Tuning an antibody interface against the exodeoxyribonuclease 7 small subunit

Target, the exodeoxyribonuclease 7 small subunit from Chloroflexota: MVKKKPKIEMSFEEAVEQLKTTTEELEQGKLSLDRAMELYENGMELATYCFELLNKAEIKIQEINVNHQIDLDKEE

Starting antibody Fv: VH: EVQLVESGGGLVQPGGSLRLSCAASGFTLSDYGIHWVRQAPGKGLEWVASINLRKDKTYYADSVKGRFTISADTSKNTAYLQMNSLRAEDTAVYYCARGLHYNGPIGYLAYWGQGTLVTVSS VL: DIQMTQSPSSLSASVGDRVTITCRASQSVDNYFAWYQQKPGKAPKLLIYSVSRLHSGVPSRFSGSRSGTDFTLTISSLQPEDFATYYCQQDDSTSATFGEGTKVEIK

The two are predicted to dock like this:
């Protein structure tokens, strides 16, 4: 049976902070290749997660905009 | 707020078994590794075991390999250390700890519980 | 297996002194290296990670550095609350090793 990675469950704000910290460690340098690759992978996972949360927020904003347009149409 | 609470310590005879629990709150176990570190009375710190659920990996110090098993129950947000074939030299305060970074290294232990005492004595 | 040789095992110093503690790795390690402070009856606290980065809330009088396999913790001006035992730690991806500790006594 193929094992699935657990979902990331932290808040957007926590994920951004963790991504910042991971990026800062990569920029500092002086890591073994294996360590740098591990940090890079972690950063990619966090960035992807942040992007997924932003996409959900964008969809919600579009729903709000559609509902607002519907309300304006009814007021006429 | 991140909190870790150990429980399950006590007095046990050599050759016996004991299971420690580390109840976590303020974060999800699958986002961060959980680590056990022990300290014998009047002695220094010794890393014992780590679990990384995201990587599906467990790690053990040579001194406990084959006798101790680390595990976790994500539904209870709790990690465990099963200790078998206990020896007098396993007598220590056992701390559980969480790393500083998402899915980070074994070290960089930023959050610690209060510790639970295990005494292995005849 | 990587050994961490921490020195000195203990020291006494006056308030205001500059204190230096060293850990030597038995072989080359990367910068996944940390320092901890522990007061009697308490769990350790993370002071420094990535050789030289201060953990949140750690006073700026603490600093860390590296030269080859020698890692150094410095307290620039010792304060009374700095009475504690200090431990270094390295991480080789599959295990972690603490130094033996340095007890810092004030006065």
């Amino acid at each position: 049976m193929v094992k699935k990675k657990p979902k990331i469950e932290m808040s957007f704000e926590e994920a951004v902070e963790q991504l910042k910290t991971t990026t800062e460690e990569l920029e500092q340098g002086k890591l073994s290749l294996d360590r740098a690759m591990e940090l890079y992978e972690n950063g990619m996972e966090l960035a992807t997660y942040c992007f997924e949360l932003l996409n959900k927020a964008e969809i919600k904003i579009q729903e709000i905009n559609v509902n607002h347009q519907i309300d304006l149409d009814k007021e006429e | 707020e991140v909190q870790l609470v150990e429980s399950g310590g006590g007095l046990v005879q050599p050759g016996g078994s004991l299971r420690l629990s580390c109840a976590a709150s303020g974060f999800t176990l699958s986002d961060y590794g959980i680590h056990w570190v022990r300290q014998a009375p009047g002695k220094g710190l010794e890393w014992v075991a780590s679990i990384n659920l995201r990587k599906d990996k467990t790690y053990y110090a040579d001194s406990v390999k084959g006798r101790f098993t680390i595990s976790a129950d994500t539904s209870k947000n709790t990690a465990y250390l099963q200790m078998n074939s206990l020896r007098a030299e396993d007598t220590a305060v056992y701390y559980c700890a969480r790393g500083l970074h998402y899915n980070g290294p074994i070290g960089y232990l930023a959050y610690w519980g209060q510790g639970t005492l295990v005494t292995v004595s005849s | 297996d990587i050994q961490m040789t921490q020195s000195p095992s203990s020291l006494s110093a006056s308030v205001g002194d500059r204190v230096t503690i060293t850990c030597r790795a038995s072989q080359s390690v990367d910068n996944y290296f940390a320092w901890y402070q522990q007061k009697p009856g308490k769990a350790p606290k993370l002071l420094i990670y990535s050789v030289s980065r201060l953990h949140s809330g750690v006073p700026s009088r603490f600093s860390g550095s590296r030269s080859g396999t020698d890692f150094t913790l410095t307290i620039s001006s010792l304060q009374p609350e700095d009475f504690a035992t200090y431990y270094c730690q390295q991480d080789d991806s599959t295990s972690a090793t603490f130094g033996e500790g340095t007890k810092v006594e004030i006065k």

The site spans a target loop from K5 to M10, a helical stretch from E14 to Q28, a turn from G29 to S32, and another helical stretch from D34 to L46. Antibody residues carry H: for heavy or L: for light and are numbered sequentially along each chain; target residues have no prefix. All structures and outcomes here are computational predictions, and real binding may differ. Each variant is compared with its parent, the best design so far.

Q: H:G104 has no stable contact, while L:Y32 rests against L31 and R35. What do H:G104→V and L:Y32→W do?

A: The predicted effect is positive, and this variant becomes the parent. L:W32 lies against R35 and L39, H:V104 grazes L39 and N42, and the H:Y102 backbone gains a hydrogen bond to N42. The larger side chains may cover hydrophobic L39 better, though neither can be credited alone.

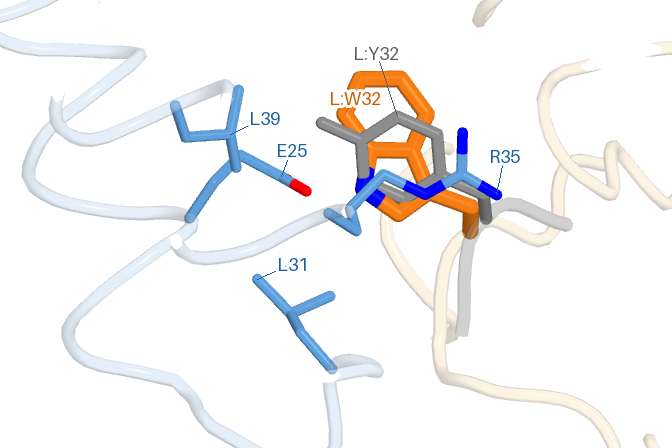
L:Y32→W, with the old side chain gray, the new one orange, and target residues E25, L31, R35 and L39 blue. Dashes in these pictures mark polar contacts in a single prediction; a bond that most other predictions lack is treated as absent in the text.

Q: H:Y102 touches I8, M10, Q18, N42 and L46 and hydrogen-bonds to E45. L:N31 contacts K30, and L:S93 hydrogen-bonds to R35. What follows from H:Y102→N, L:N31→A and L:S93→I?

A: A strongly negative effect is predicted, so the parent stays. The antibody cannot be placed reliably, leaving its new contacts unknown. Asparagine may be too small to span the surface that tyrosine covers.

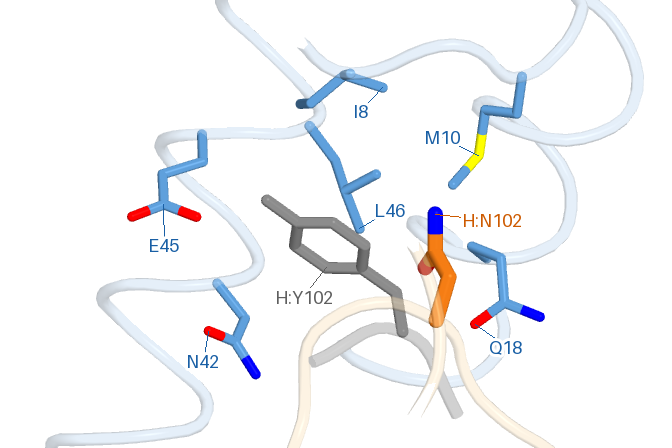
H:Y102→N overlaid on the parent's pose, near I8, M10, Q18, N42, E45 and L46.

Q: The H:L100 backbone hydrogen-bonds to Q18, and H:Y102 reaches hydrophobic I8, M10 and L46. How does H:L100→M with H:Y102→R fare?

A: The predicted effect is strongly negative, and both mutations are dropped. No dependable pose emerges. Arginine has ample reach, but its flexible, charged side chain probably suits this patch less than an aromatic ring does.

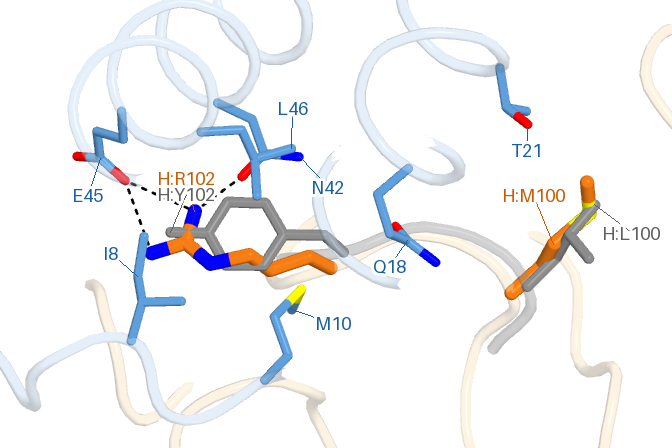
H:Y102→R and H:L100→M with I8, M10, Q18, T21, E45 and L46.

Q: H:D31 touches I8 and M10 and hydrogen-bonds to the backbone of E9 and M10. L:W32 covers R35 and L39. What happens with H:D31→F and L:W32→Y?

A: The parent is kept, as the predicted effect is negative. H:F31 lies along K7 to M10 without those hydrogen bonds, and neighbouring antibody residues lose contacts with P6, E9 and M10. L:Y32 meets E25 and R35 but misses L39. Either a bulky ring unsettling the loop contacts or poorer cover of L39 could be responsible.

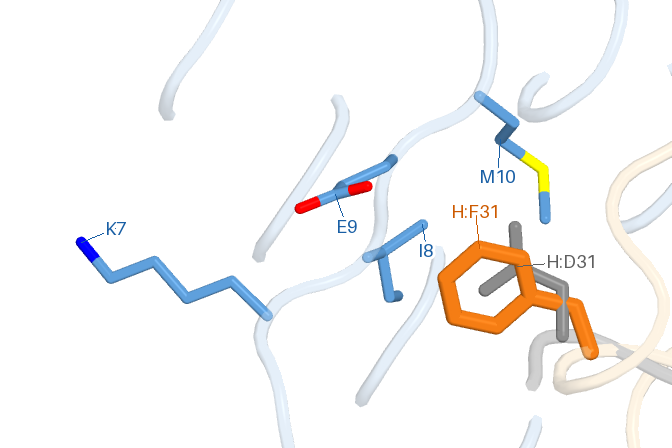
H:D31→F beside K7, I8, E9 and M10.

Q: H:D56 forms a salt bridge with K3, the H:L100 backbone bonds to Q18, and L:S50 hydrogen-bonds to E25 and Q28. What is expected of H:D56→Y, H:L100→Y and L:S50→V?

A: Their predicted effect is negative, and none is retained. H:Y56 touches K3 and bonds to the K4 backbone, H:Y100 keeps the Q18 bond, and L:V50 rests against E25. Losing the salt bridge, or serine's hydrogen bonds at a polar spot, may outweigh these contacts.

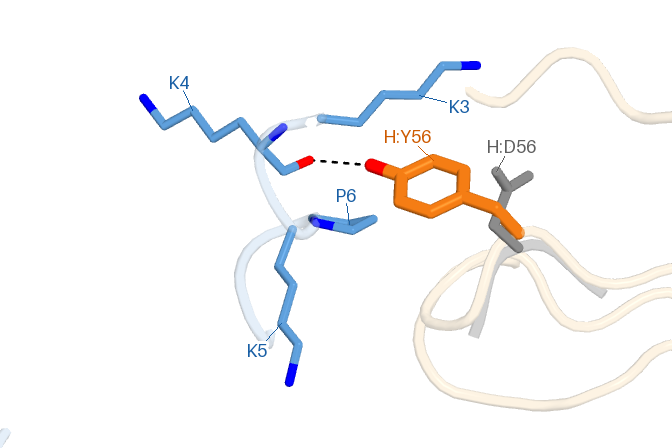
H:D56→Y beside K3, K4, K5 and P6.

Q: H:D56 pairs with K3, H:Y102 spans the patch around M10 and L46, and L:R53 pairs with E24 and hydrogen-bonds to Q28. What do H:D56→N, H:Y102→T and L:R53→F bring?

A: They bring a large negative predicted effect, so the parent stands. H:T102 holds Q18 and N42 but loses I8, M10, E45 and L46. H:N56 only skims M1 and K3, while L:F53 lies against E24 and Q28. The missing tyrosine ring is the likeliest cause, although the lost salt bridges may contribute.

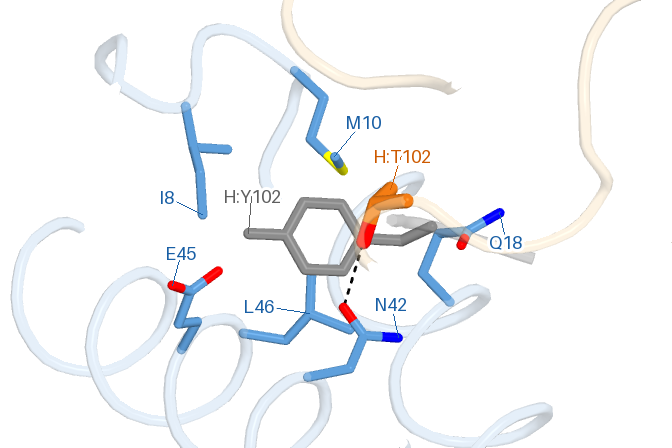
H:Y102→T among I8, M10, Q18, N42, E45 and L46.

Q: H:Y32 touches M10 and hydrogen-bonds to E14 and Q18, H:Y102 covers the hydrophobic patch, and L:N31 shares a backbone hydrogen bond with K30. How do H:Y32→W, H:Y102→I and L:N31→P compare with the parent?

A: The effect is predicted to be strongly negative, and the variant is discarded. H:W32 touches E14 and Q18 without hydrogen bonds, and H:I102 retains only Q18. L:P31, which has no backbone NH, loses the K30 bond and meets L31. Hydrophobicity alone seems unable to replace H:Y102, though all three mutations remove contacts.

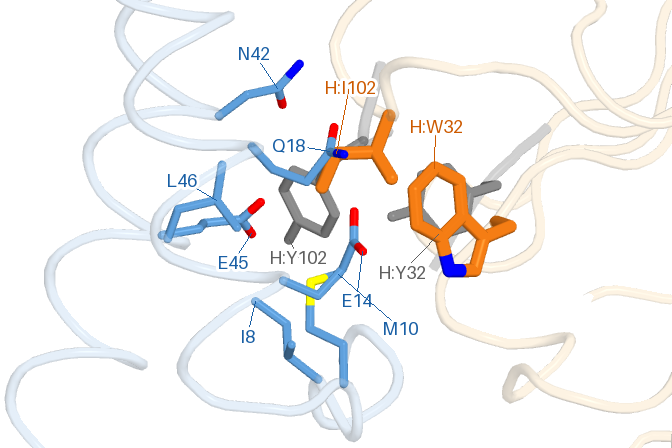
H:Y102→I and H:Y32→W with I8, M10, E14, Q18, N42 and L46.

Q: H:S30 touches P6, while L:R53 and L:D91 form salt bridges with E24 and R35, respectively. What comes of H:S30→N, L:R53→H and L:D91→I?

A: The predicted effect is roughly neutral, and the parent remains. H:N30 still touches P6, L:H53 brushes E24 and Q28, and L:I91 keeps a backbone bond to R35. Both salt bridges vanish, as does the one from H:D56 to K3. These pairs may add little, as is common when water competes for the charges.

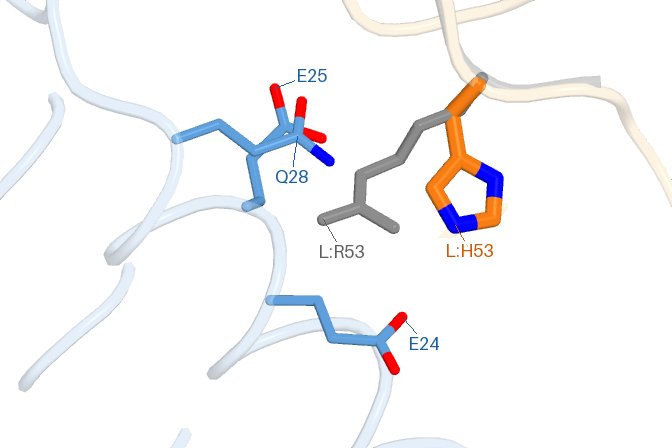
L:R53→H near E24, E25 and Q28.

Q: L:D30 touches L31 and pairs with R35, and L:S50 hydrogen-bonds to E25 and Q28. What about L:D30→T with L:S50→H?

A: Little change is predicted, so neither is adopted. L:T30 sits against L31 and S32. L:H50 contacts E25, Q28 and L31, with hydrogen bonds to E25 and the G29 backbone. These gains may simply offset the lost salt bridge and hydrogen bonds lost nearby.

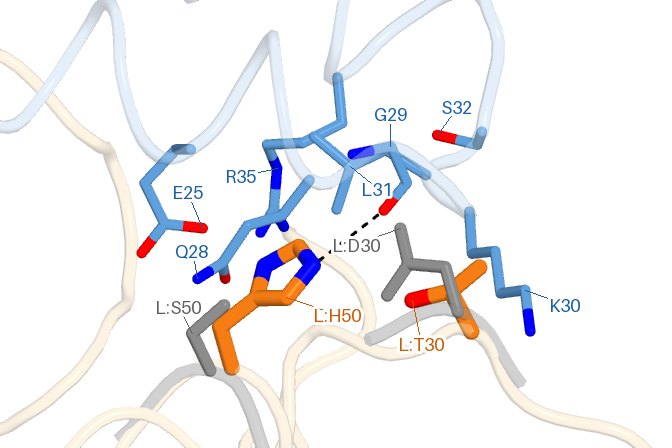
L:S50→H and L:D30→T with E25, Q28, G29, L31, S32 and R35.

Q: H:D31 hydrogen-bonds to the backbone of E9 and M10, H:Y108 to E25, and L:S93 to R35. What results from H:D31→M, H:Y108→F and L:S93→L?

A: Together they have a positive predicted effect, giving a new parent. H:M31 lies along I8, E9 and M10, L:L93 rests on D34 and R35, and H:F108 hardly reaches E25. Hydrogen bonds also appear from H:T28 to the E9 backbone and from H:H101 to T21. Added nonpolar contact plausibly repays the lost polar bonds, but each mutation's share is unknown.

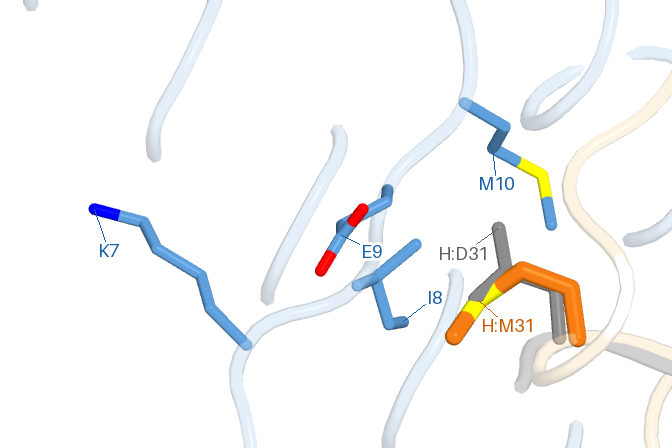
H:D31→M beside K7, I8, E9 and M10.

Q: H:M31 now contacts I8, E9 and M10, and H:F108 grazes E25. What do H:M31→L and H:F108→H do?

A: The predicted effect is negative, leaving the parent in place. Both new residues keep the same partners, so their own contacts do not explain the result. Elsewhere, H:T28 no longer rests on E9 and H:H101 loses T21, hinting at an indirect change in fit.

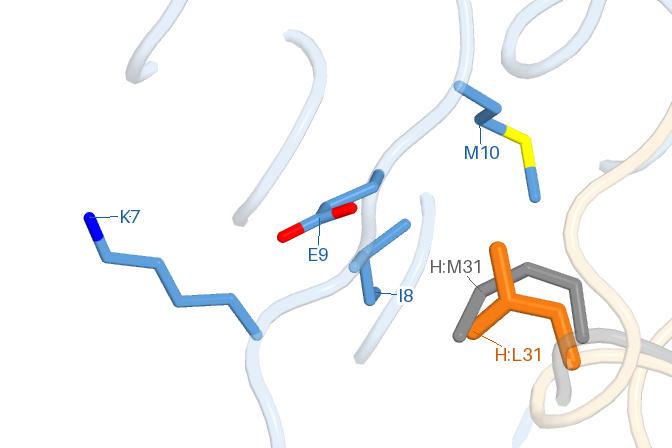
H:M31→L beside K7, I8, E9 and M10.

Q: L:D91 holds R35 through a salt bridge and a backbone hydrogen bond, while L:D92 only brushes it. How do L:D91→S and L:D92→S fare?

A: They are about neutral in the prediction and are not carried forward. Both serines bond to R35 through their backbones. This again suggests that the charge of L:D91 is dispensable.

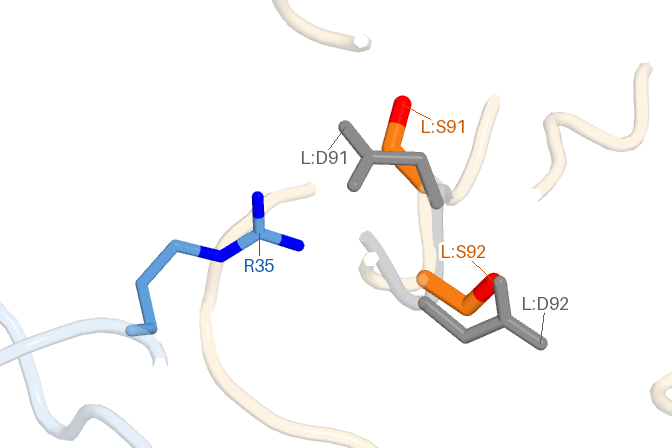
L:D91→S and L:D92→S beside R35.

Q: H:F27 makes marginal contact with E14, and H:P105 leans on E38. What follows from H:F27→N and H:P105→G?

A: The parent stays, with essentially no effect predicted. H:N27 hydrogen-bonds to E14 and the E9 backbone, and the H:G105 backbone bonds to E38. Meanwhile H:T28 loses E9, so the variant appears to trade contacts for others of similar worth.

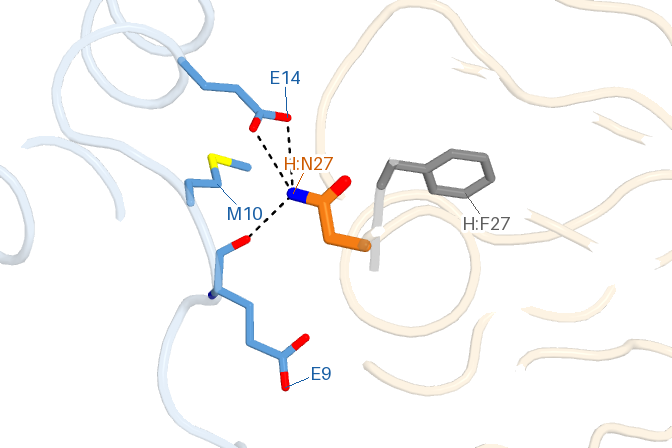
H:F27→N near E9, M10 and E14, with the parent overlaid on the variant's pose.

Q: The H:L100 backbone bonds to Q18, and H:H101 touches and hydrogen-bonds to T21 and E25. What is expected of H:L100→Y with H:H101→N?

A: A roughly neutral effect is predicted, and the parent is unchanged. H:Y100 keeps the Q18 bond and reaches T21, while H:N101 bonds only to E25. The Q18 bond probably survives because it does not use the side chain.

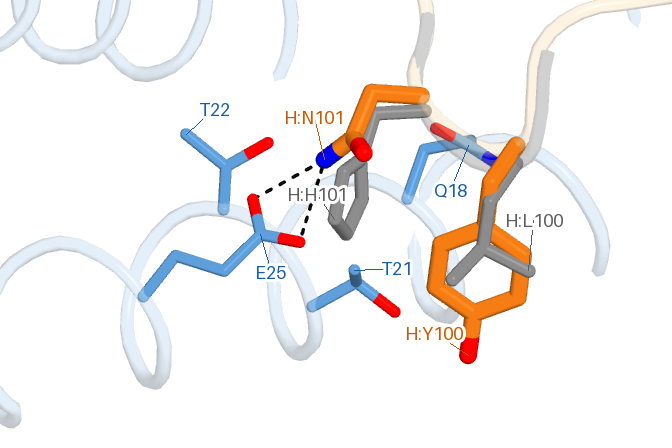
H:H101→N and H:L100→Y with Q18, T21, T22 and E25.

Q: H:H101 contacts T21 and E25, whereas H:I106 has no lasting target contact. What if H:H101→N is paired with H:I106→V?

A: Here too the predicted effect is about neutral, and neither is kept. H:N101 bonds to E25, and H:V106 still has no steady partner. Histidine's contact with T21 therefore seems optional.

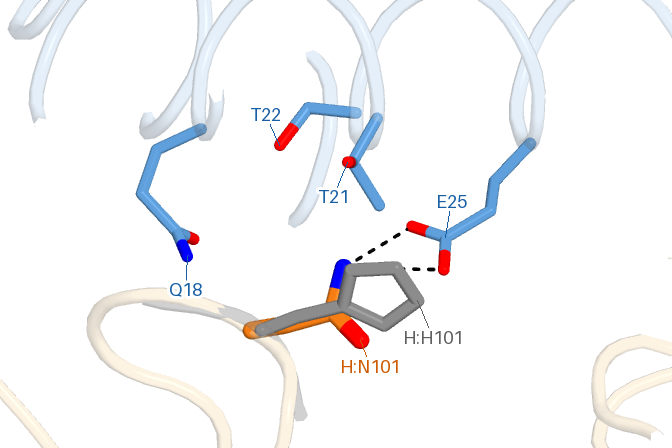
H:H101→N near Q18, T21, T22 and E25.

Q: H:V104 grazes L39 and N42, L:S50 hydrogen-bonds to E25 and Q28, and L:D91 pairs with R35. What happens with H:V104→E, L:S50→H and L:D91→E?

A: The predicted effect is negative, so the variant is set aside. H:E104 skims L39, L:H50 adds contacts with G29 and L31, and L:E91 preserves the salt bridge, while H:H101 loses T21. Since L:S50→H and other replacements of L:D91 appear in neutral variants, suspicion falls on H:E104, which puts a charge beside a leucine on an acidic target.

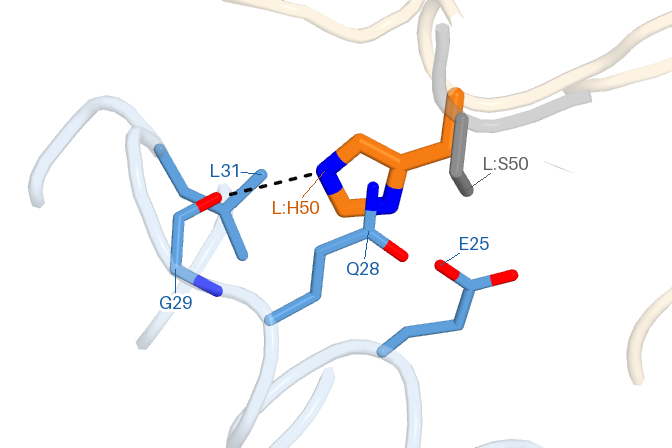
L:S50→H with E25, Q28, G29 and L31.

The best design overall carries H:D31→M, H:G104→V, H:Y108→F, L:Y32→W and L:S93→L. Relative to the start, their predicted effect is strongly positive, and the interface is modelled with moderate confidence.

Its sequence: VH: EVQLVESGGGLVQPGGSLRLSCAASGFTLSMYGIHWVRQAPGKGLEWVASINLRKDKTYYADSVKGRFTISADTSKNTAYLQMNSLRAEDTAVYYCARGLHYNVPIGFLAYWGQGTLVTVSS VL: DIQMTQSPSSLSASVGDRVTITCRASQSVDNWFAWYQQKPGKAPKLLIYSVSRLHSGVPSRFSGSRSGTDFTLTISSLQPEDFATYYCQQDDLTSATFGEGTKVEIK

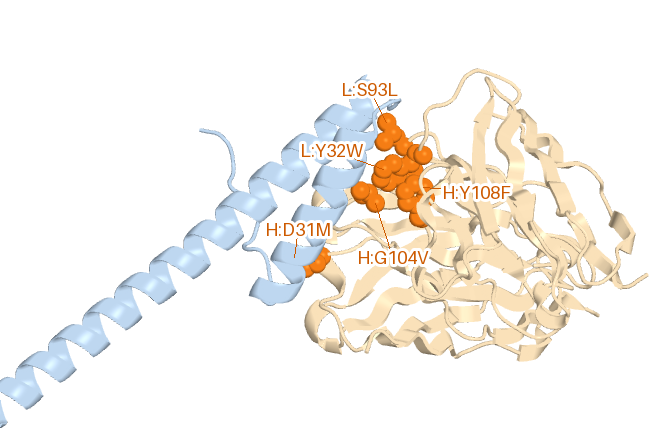
The whole final complex, with the target pale blue, the antibody pale orange, and side chains that differ from the start as orange spheres.

Above all, the predictions favor keeping H:Y102, whose ring spans I8, M10, Q18, N42 and L46 while its hydroxyl reaches E45. Every variant with a smaller, aliphatic or charged residue there fares far worse, though each carries other mutations too. Around it, H:Y32 and H:N103 supply hydrogen bonds to E14, Q18 and N42.

They also favor well-fitted nonpolar side chains, tested only in combination: flexible H:M31 along I8 to M10, broad aromatic L:W32 over R35 and L39, small H:V104 near L39, H:F108 near E25, and L:L93 against D34 and R35. Near E25, polar side chains such as those of H:H101 and L:S50 appear suitable, with some freedom of choice, and the salt bridges of L:D30, L:R53 and L:D91 look replaceable. With less certainty, the predictions argue against phenylalanine or leucine in place of H:M31, valine in place of L:S50, and an acid in place of H:V104.